# Shaping a minibinder against Group-specific protein

The binder covers a surface of Group-specific protein made of an exposed strand edge, an acidic turn and a hydrophobic patch bordered by a helix. This 81-residue minibinder pairs its own strand with that edge and lays its second helix across the patch.

Target sequence: METQMRNYGIIDREGRHLLELEIDNEIKVMAIFSEIEDANRVLYKYDFDKQGFRVIELQPLEKKL

Starting binder: PPINLRFHFEFLLPELRKNMSKKETKRLLRRIRRAFKKAMKEFKEAGVNNPIFIVTIKSTGGSLILSEESFDDFEDFLKSQ

A model of the two together, with the target as the first chain:
Amino acid sequence: METQMRNYGIIDREGRHLLELEIDNEIKVMAIFSEIEDANRVLYKYDFDKQGFRVIELQPLEKKL
Amino acid sequence: PPINLRFHFEFLLPELRKNMSKKETKRLLRRIRRAFKKAMKEFKEAGVNNPIFIVTIKSTGGSLILSEESFDDFEDFLKSQ
Repeated sequence: METQMRNYGIIDREGRHLLELEIDNEIKVMAIFSEIEDANRVLYKYDFDKQGFRVIELQPLEKKL
Repeated sequence: PPINLRFHFEFLLPELRKNMSKKETKRLLRRIRRAFKKAMKEFKEAGVNNPIFIVTIKSTGGSLILSEESFDDFEDFLKSQ
């Protein structure tokens, strides 16, 4: 079966920047979800929707060689 | 086909070492491990089971992809350093 996996992210209102969590002064973390329901859970649990963020479907990740 | 962390990590390691010694690299990998575990704990408490994390190093712009599926390979790689 050649079905492409769908990935979702959380993006700002302008559609320019995916949500990144700054863990410390050197490390940022961005979450990618395989299910839209998981992206929505994070969006609403942490009030990111009230900060203007929204869920978006992402292009499939490409394998690096 | 799923992303293989070992392949991904071997490709990324030379890029990470461009500006860092072996010792600094291992220290950074341990910080990444800590960051991943913290983020995974938060998301599991939110009911998210399988997030994929893209972890970015601000000073180099380099990144790597981690998930619960690939984390054991990451741990093995870290121990081998």

All structures and binding outcomes here are computed, with no affinity measurements behind them. Each round applies its changes to the best design so far, called the template. Changed residues always belong to the binder, and target residues are marked as such.

## Round 1: I32L/A46F/F53M

On the second helix, I32 grazes target I27 and A46 meets target K45, while strand residue F53 covers target V29 and A31. What follows from changing all three?

Prediction: The modelled interaction gets weaker, and the template stays. L32 rests against target I27 and F46 adds target Y46, but M53 loses target A31, and binder E42 loses its hydrogen bond to target Y46. The losses may outweigh the gains, though no single change can be blamed.

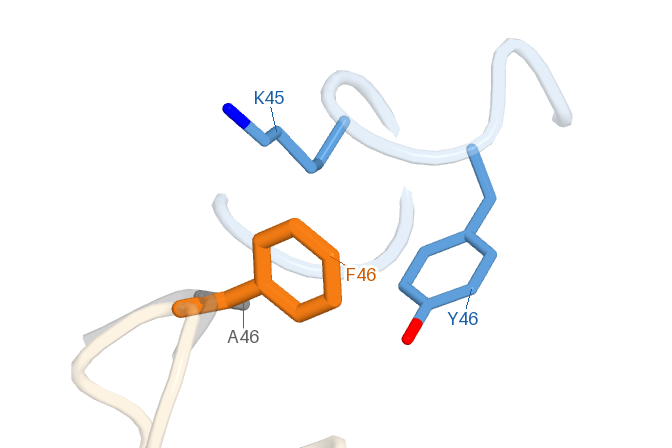
A46F beside target K45 and Y46, with the old side chain gray, the new one orange and target residues blue. Each close-up shows one of several predicted models, with close polar atoms joined by dashes; the text goes by what most predictions agree on, which may be fewer bonds.

## Round 2: P1S/I32M

P1, at the binder's tip, has no lasting target contact, and I32 only brushes target I27. How do serine and methionine fare?

Prediction: The pair comes out ahead and becomes the template. S1 just reaches target E62, and M32 still only brushes target I27. Binder K38 and E42 gain packing against target I23 and Y46, respectively, so the helix may settle better, but the changed residues' own contacts explain little.

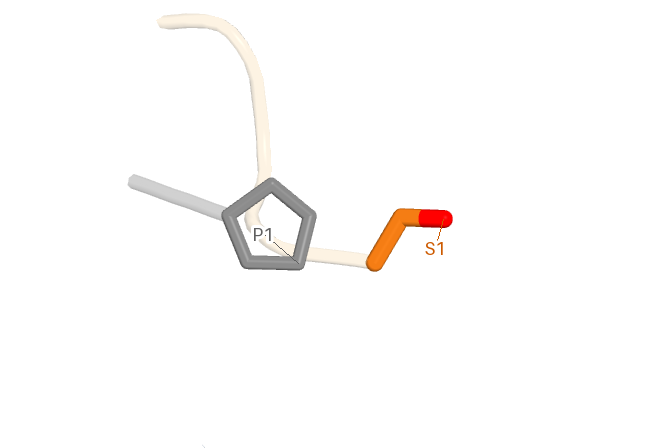
P1S, with the old binder laid onto the new pose and no target residue near enough to draw.

## Round 3: L28I/A46K

Helix residue L28 lightly touches target E26 and I27, and A46 sits against target K45. What do isoleucine and a long, charged lysine do here?

Prediction: Both are predicted to be tolerated, and the template is unchanged. I28 contacts target I27, and K46 spans target K45 and Y46. Placing lysine beside another positive charge may offset the added packing.

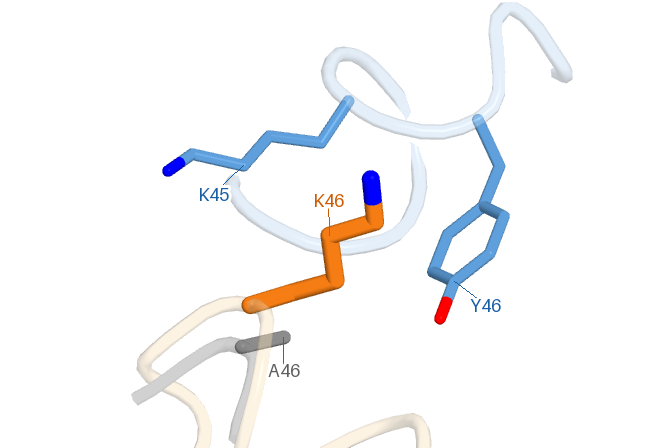
A46K with target K45 and Y46.

## Round 4: R31Y/K38Y/F53H

Helix residue R31 forms salt bridges with target D24 and E26 and a hydrogen bond with target N25. K38 leans on target I23, and F53 on target V29 and A31. What happens with two tyrosines and a histidine?

Prediction: The set is predicted to be severely damaging and is dropped. No reliable bound arrangement emerges, so new contacts cannot be read. Removing positive charge near the acidic turn and putting a polar ring on the hydrophobic patch could both contribute.

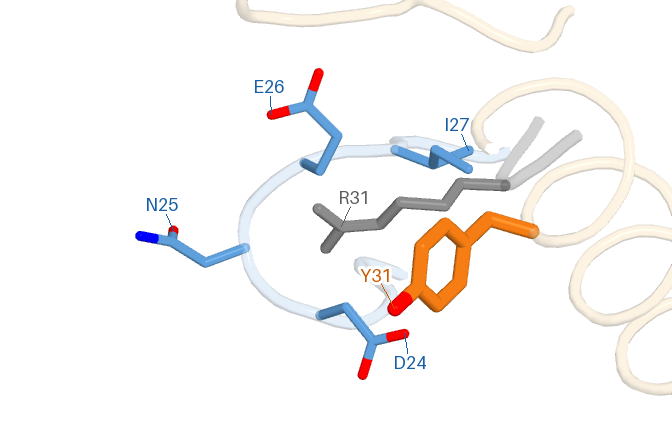
R31Y with target D24, N25, E26 and I27.

## Round 5: N4G/A46I/F53L

Loop residue N4 has no stable target partner, A46 touches target K45, and F53 lies over target V29 and A31. How does this combination compare?

Prediction: It is predicted to bind more tightly and becomes the template. I46 contacts target R41, V42, K45 and Y46, with a backbone hydrogen bond to that arginine. L53 keeps both partners, and binder V48 and P51 gain target R41 and F33, respectively. Isoleucine plausibly fills space against the target helix that alanine leaves open, although its effect is not isolated.

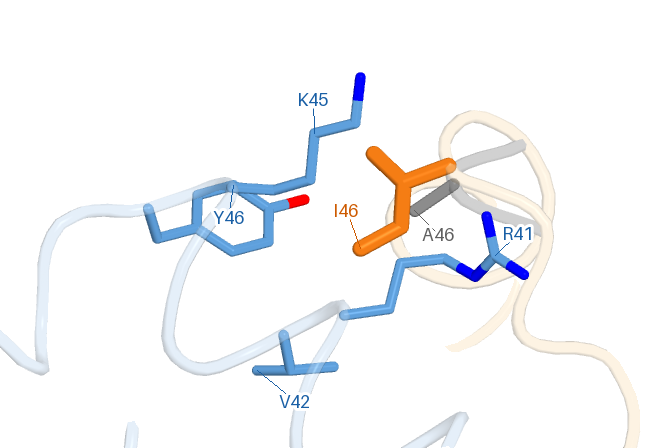
A46I with target R41, V42, K45 and Y46.

## Round 6: H8E/T56I/I57V

Loop residue H8 makes no regular target contact. In the strand, T56 lies against target K28 and pairs with its backbone, while I57 touches target E26. Do these changes matter?

Prediction: Computed affinity is about the same, so the template stands. I56 adds target M30, V57 keeps target E26, and E8 finds no partner. The preserved backbone pairing probably matters more than these side chains.

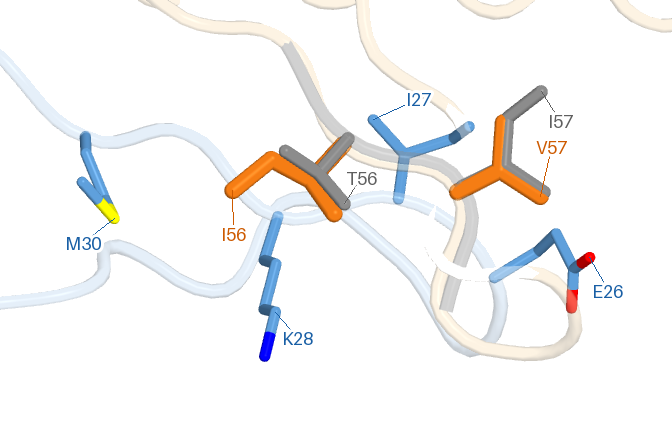
T56I and I57V with target E26, I27, K28 and M30.

## Round 7: L5F/R6S/T56I

L5 and R6 occupy the opening loop without holding the target, and T56 pairs with target K28. What is the effect of replacing them together?

Prediction: The design comes out level and is not carried forward. F5 and S6 remain unengaged. I56 again reaches target M30, a contact that seems to add little.

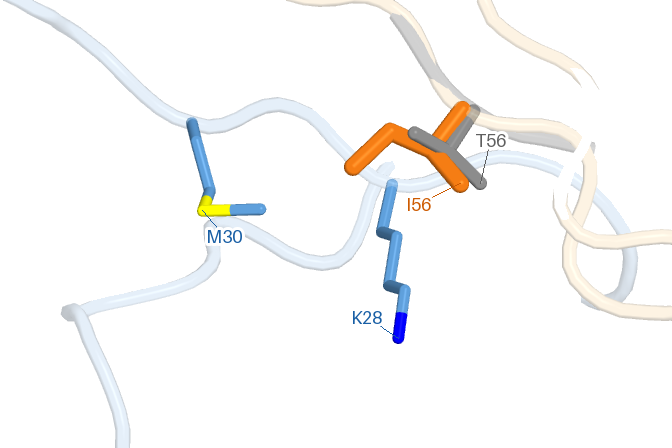
T56I with target K28 and M30.

## Round 8: R31Y/A35V

R31 has a salt bridge to target D24, a hydrogen bond to target N25 and contact with target E26. One helical turn away, A35 meets target I23 and I27. How do tyrosine and valine compare?

Prediction: Predicted affinity is lower, and the template stays. Y31 touches target D24 and I27, trading the salt bridge for a hydrogen bond, while V35 keeps alanine's partners. A rigid ring may suit the turn poorly, or valine may crowd a close approach.

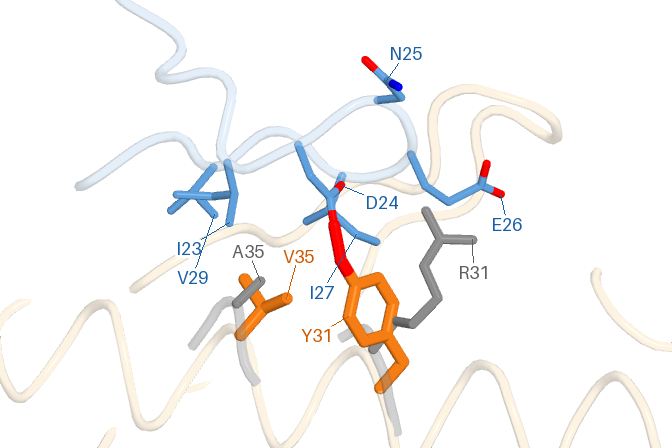
R31Y and A35V with target I23, D24, N25, E26, I27 and V29.

## Round 9: I3L/L5F/T56I

Neither I3 nor L5 in the loop has a consistent target contact, whereas T56 sits alongside target K28. What comes of these hydrophobic replacements?

Prediction: The modelled interaction holds steady, leaving the template in place. L3 and F5 gain no partners, and I56 adds target M30, again without evident benefit.

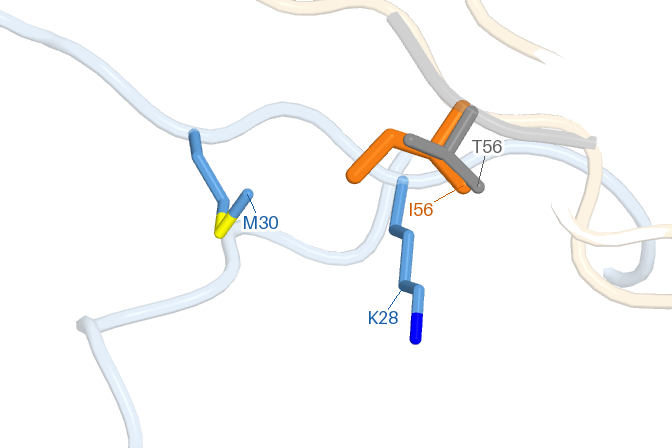
T56I beside target K28 and M30.

## Round 10: I54V/V55I

Strand residue I54 contacts target M30 and hydrogen-bonds to its backbone, and V55 touches target V29. What if the two neighbours trade side chains?

Prediction: The swap is predicted to be tolerated but is not adopted. Both keep their contacts, probably because valine and isoleucine share the beta-branched shape that suits a strand.

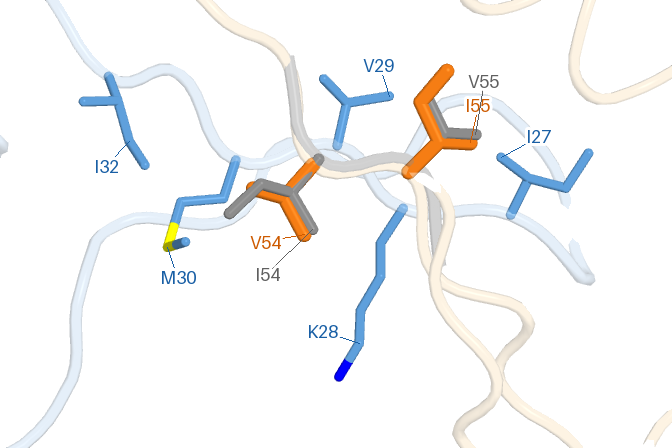
I54V and V55I with target I27, K28, V29, M30 and I32.

## Round 11: L5F/A39V

L5 has no settled target contact, and helix residue A39 scarcely reaches target V29. What does enlarging both do?

Prediction: The pair is predicted to be advantageous and becomes the template. V39 nestles against target L21 and V29, and binder F43 gains target F33. Valine filling a hydrophobic gap is the likelier cause, since F5 remains unengaged and appears in two earlier neutral rounds.

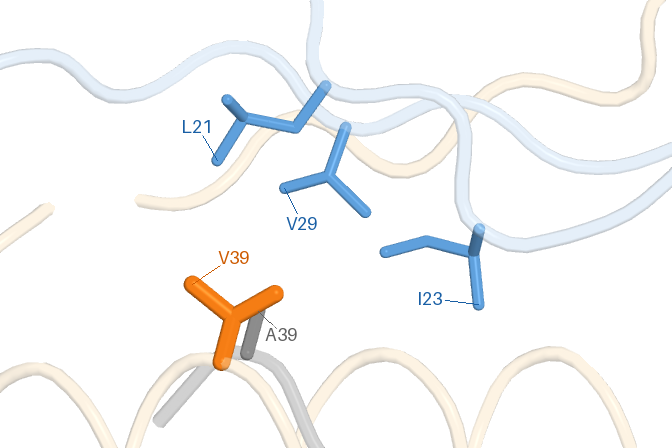
A39V with target L21, I23 and V29.

## Round 12: V39I/I54P

V39 contacts target L21 and V29, and I54 pairs with target M30. How does the design respond to isoleucine in the helix and proline in the strand?

Prediction: It is predicted to bind far more weakly and is discarded. Both positions keep their partners and P54 adds target I32, but binder R31 and I46 lose hydrogen bonds to target N25 and R41. Proline can accept a backbone hydrogen bond but cannot donate one, so it may strain the pairing. Extra bulk at binder position 39 could also contribute.

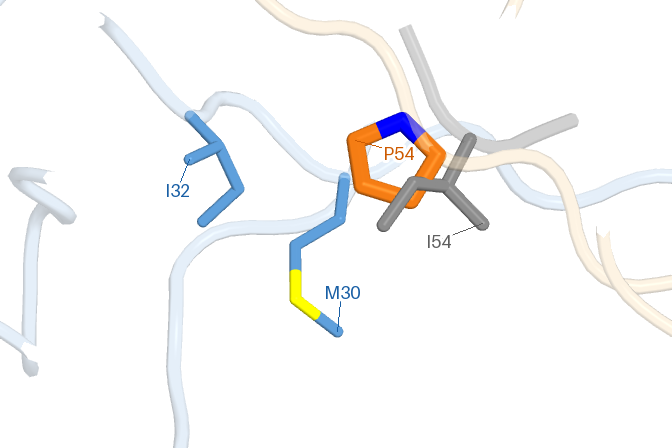
I54P with target M30 and I32.

## Round 13: V39L/I52Y/I54W

V39 rests on target L21 and V29, while I52 and I54 pair with the backbone of target I32 and M30. What do three larger side chains bring?

Prediction: The design comes out far behind, and the template stays. W54 reaches target M30, I32 and L61, and both backbone pairings survive, but the binder shifts and L39 loses stable contact. The added bulk may displace the helix from the hydrophobic patch.

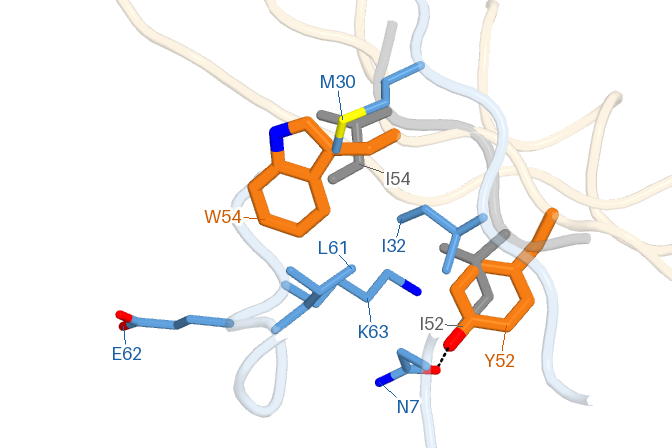
I54W and I52Y with target N7, M30, I32, L61, E62 and K63.

## Round 14: M32W/V39L/I46V

Along the helix, M32 skims target I27, V39 meets target L21 and V29, and I46 contacts target R41, V42, K45 and Y46. What if the first two grow and the third shrinks?

Prediction: The modelled interaction gets much weaker, so none is kept. W32 leans on target I27 and L39 adds target I23, but V46 loses target V42, Y46 and the hydrogen bond to target R41. Reduced coverage of the target helix is a plausible cause, perhaps compounded by crowding from the larger residues.

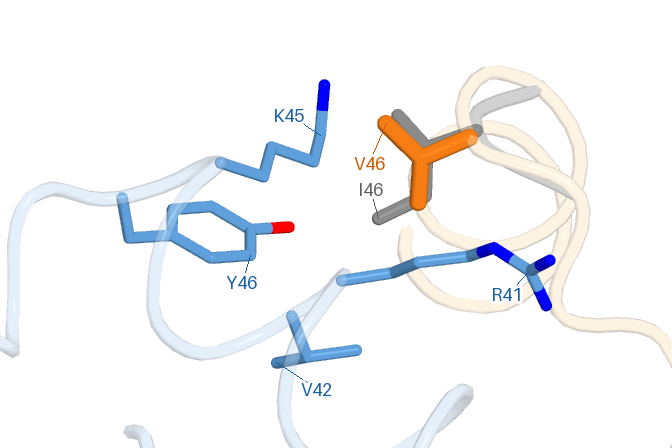
I46V with target R41, V42, K45 and Y46.

## Round 15: I54V/V55I

I54 still pairs with target M30, and V55 touches target V29. How does their swap fare with V39 in the template?

Prediction: Predicted affinity hardly moves, and the template remains. The strand keeps its contacts, suggesting again that these similar side chains are interchangeable. Elsewhere, binder V39 loses target L21 while binder G47 gains a backbone hydrogen bond to target R41.

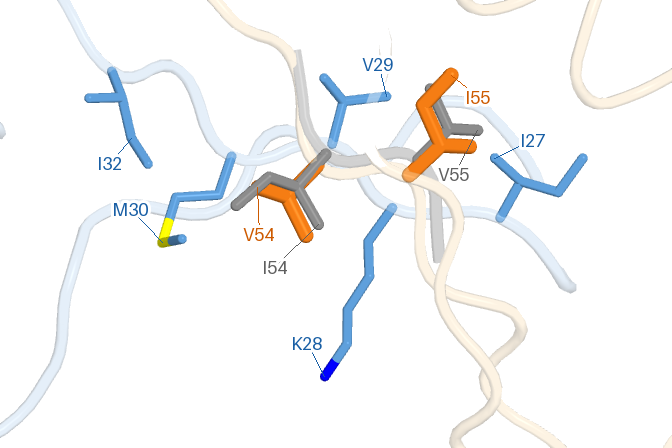
I54V and V55I beside target I27, K28, V29, M30 and I32.

## Round 16: F7A/I54V

Loop residue F7 touches target K64 in the starting design but has no persistent contact in the template. I54 lies against target M30. What does trimming both do?

Prediction: The changes are predicted to be tolerated, without replacing the template. A7 has no partner and V54 retains target M30, suggesting that the loop's ring is dispensable.

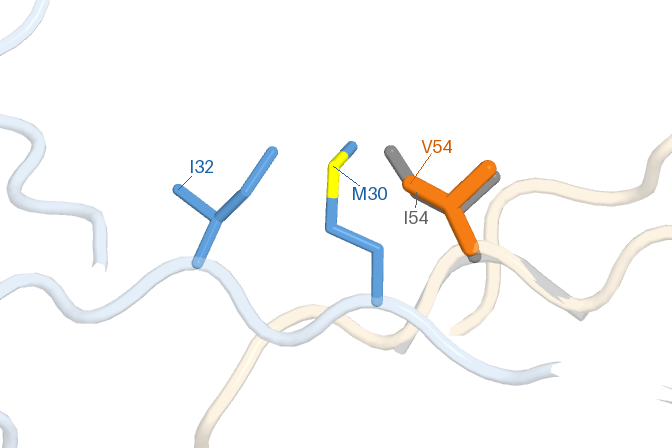
I54V with target M30 and I32.

## Round 17: I54V/T56I

I54 and T56 contact target M30 and K28, respectively, and bond to their backbones. What results from changing them together?

Prediction: The design ties with the template, which stays. V54 and I56 preserve those interactions, consistent with a strand that accepts modest variation among beta-branched residues.

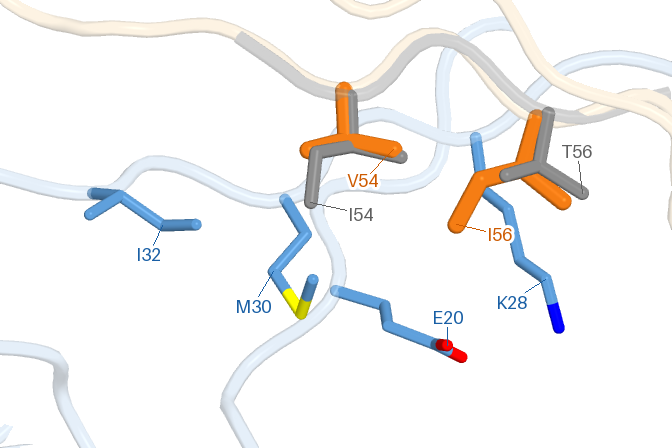
I54V and T56I with target E20, K28, M30 and I32.

## Round 18: R31M/F43I

R31 forms a salt bridge with target D24 and a hydrogen bond with target N25. Helix residue F43 covers target A31, F33, V42 and Y46. What happens without the charge and the ring?

Prediction: Expected binding is about unchanged, and the template is retained. M31 lies against target E26 and I27, while I43 only grazes target A31 and V42. New packing near the turn may compensate, but the contacts do not really explain why the losses cost so little.

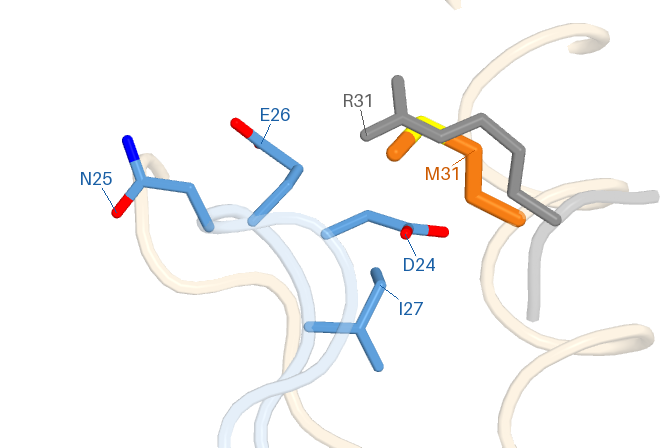
R31M with target D24, N25, E26 and I27.

## Round 19: I52L/I54M/S59T

I52 and I54 pair with target I32 and M30, and loop residue S59 hydrogen-bonds to target E26 through backbone and side chain. How do chemically similar replacements fare?

Prediction: Predicted affinity is much lower, and the changes are dropped. L52 and M54 keep the pairing, but T59 lets go of target E26, and binder K58 loses its salt bridge to target E22. Loosening this polar anchor may be responsible, as may losing beta-branching in the strand.

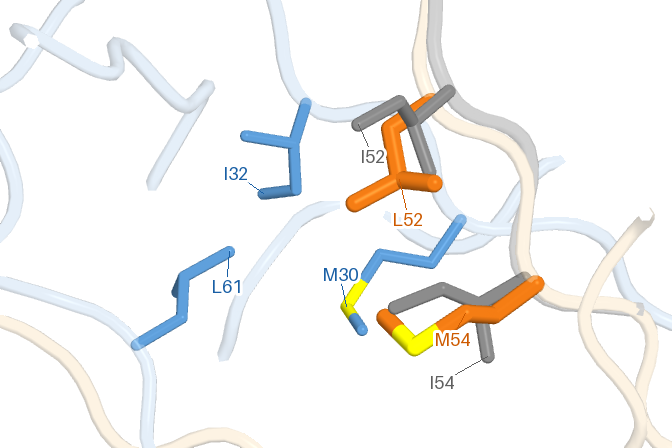
I54M and I52L with target M30, I32 and L61.

## The resulting design: P1S/N4G/L5F/I32M/A39V/A46I/F53L

The best design is the template from round 11, which also carries the changes of rounds 2 and 5. It is predicted to bind far more tightly than the start, with a confidently modelled interface.

Final binder: SPIGFRFHFEFLLPELRKNMSKKETKRLLRRMRRAFKKVMKEFKEIGVNNPILIVTIKSTGGSLILSEESFDDFEDFLKSQ

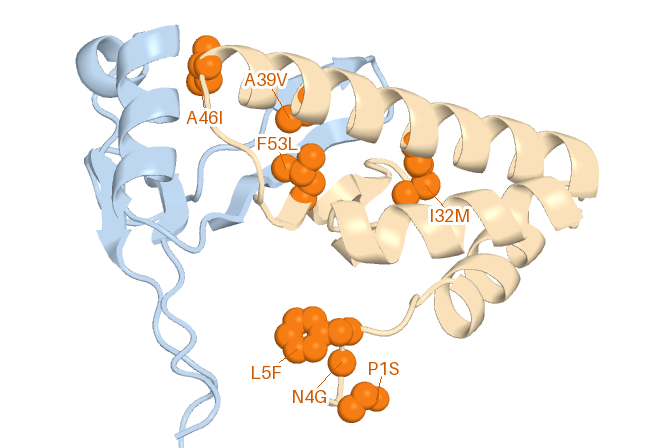
The final complex, with the target pale blue, the binder pale orange and side chains that differ from the start as orange spheres.

## What this target wants from a binder

The predictions favor medium-sized aliphatic side chains over the hydrophobic patch: binder V39 against target L21 and V29, binder I46 against the target helix, and binder L53 over target V29 and A31. Each arrives with other changes, so individual credit is inferred. Designs with isoleucine or leucine at 39, phenylalanine or valine at 46, or methionine or histidine at 53 all fall behind.

Along the strand, they favor backbone pairing from binder positions 52, 54 and 56 to target I32, M30 and K28, with beta-branched side chains. Valine at 54 and isoleucine at 56 are tolerated, whereas combinations placing proline, tryptophan or methionine at 54 are best avoided.

Around the acidic turn, the predictions favor keeping binder K58 and S59 bonded to target E22 and E26. Binder position 31 suits arginine and accepts methionine alongside F43I, but both designs with tyrosine there lose ground. The opening loop is permissive. Throughout, extra contact alone does not ensure higher predicted affinity: the favored side chains appear to fill gaps while leaving the helix and strand seated.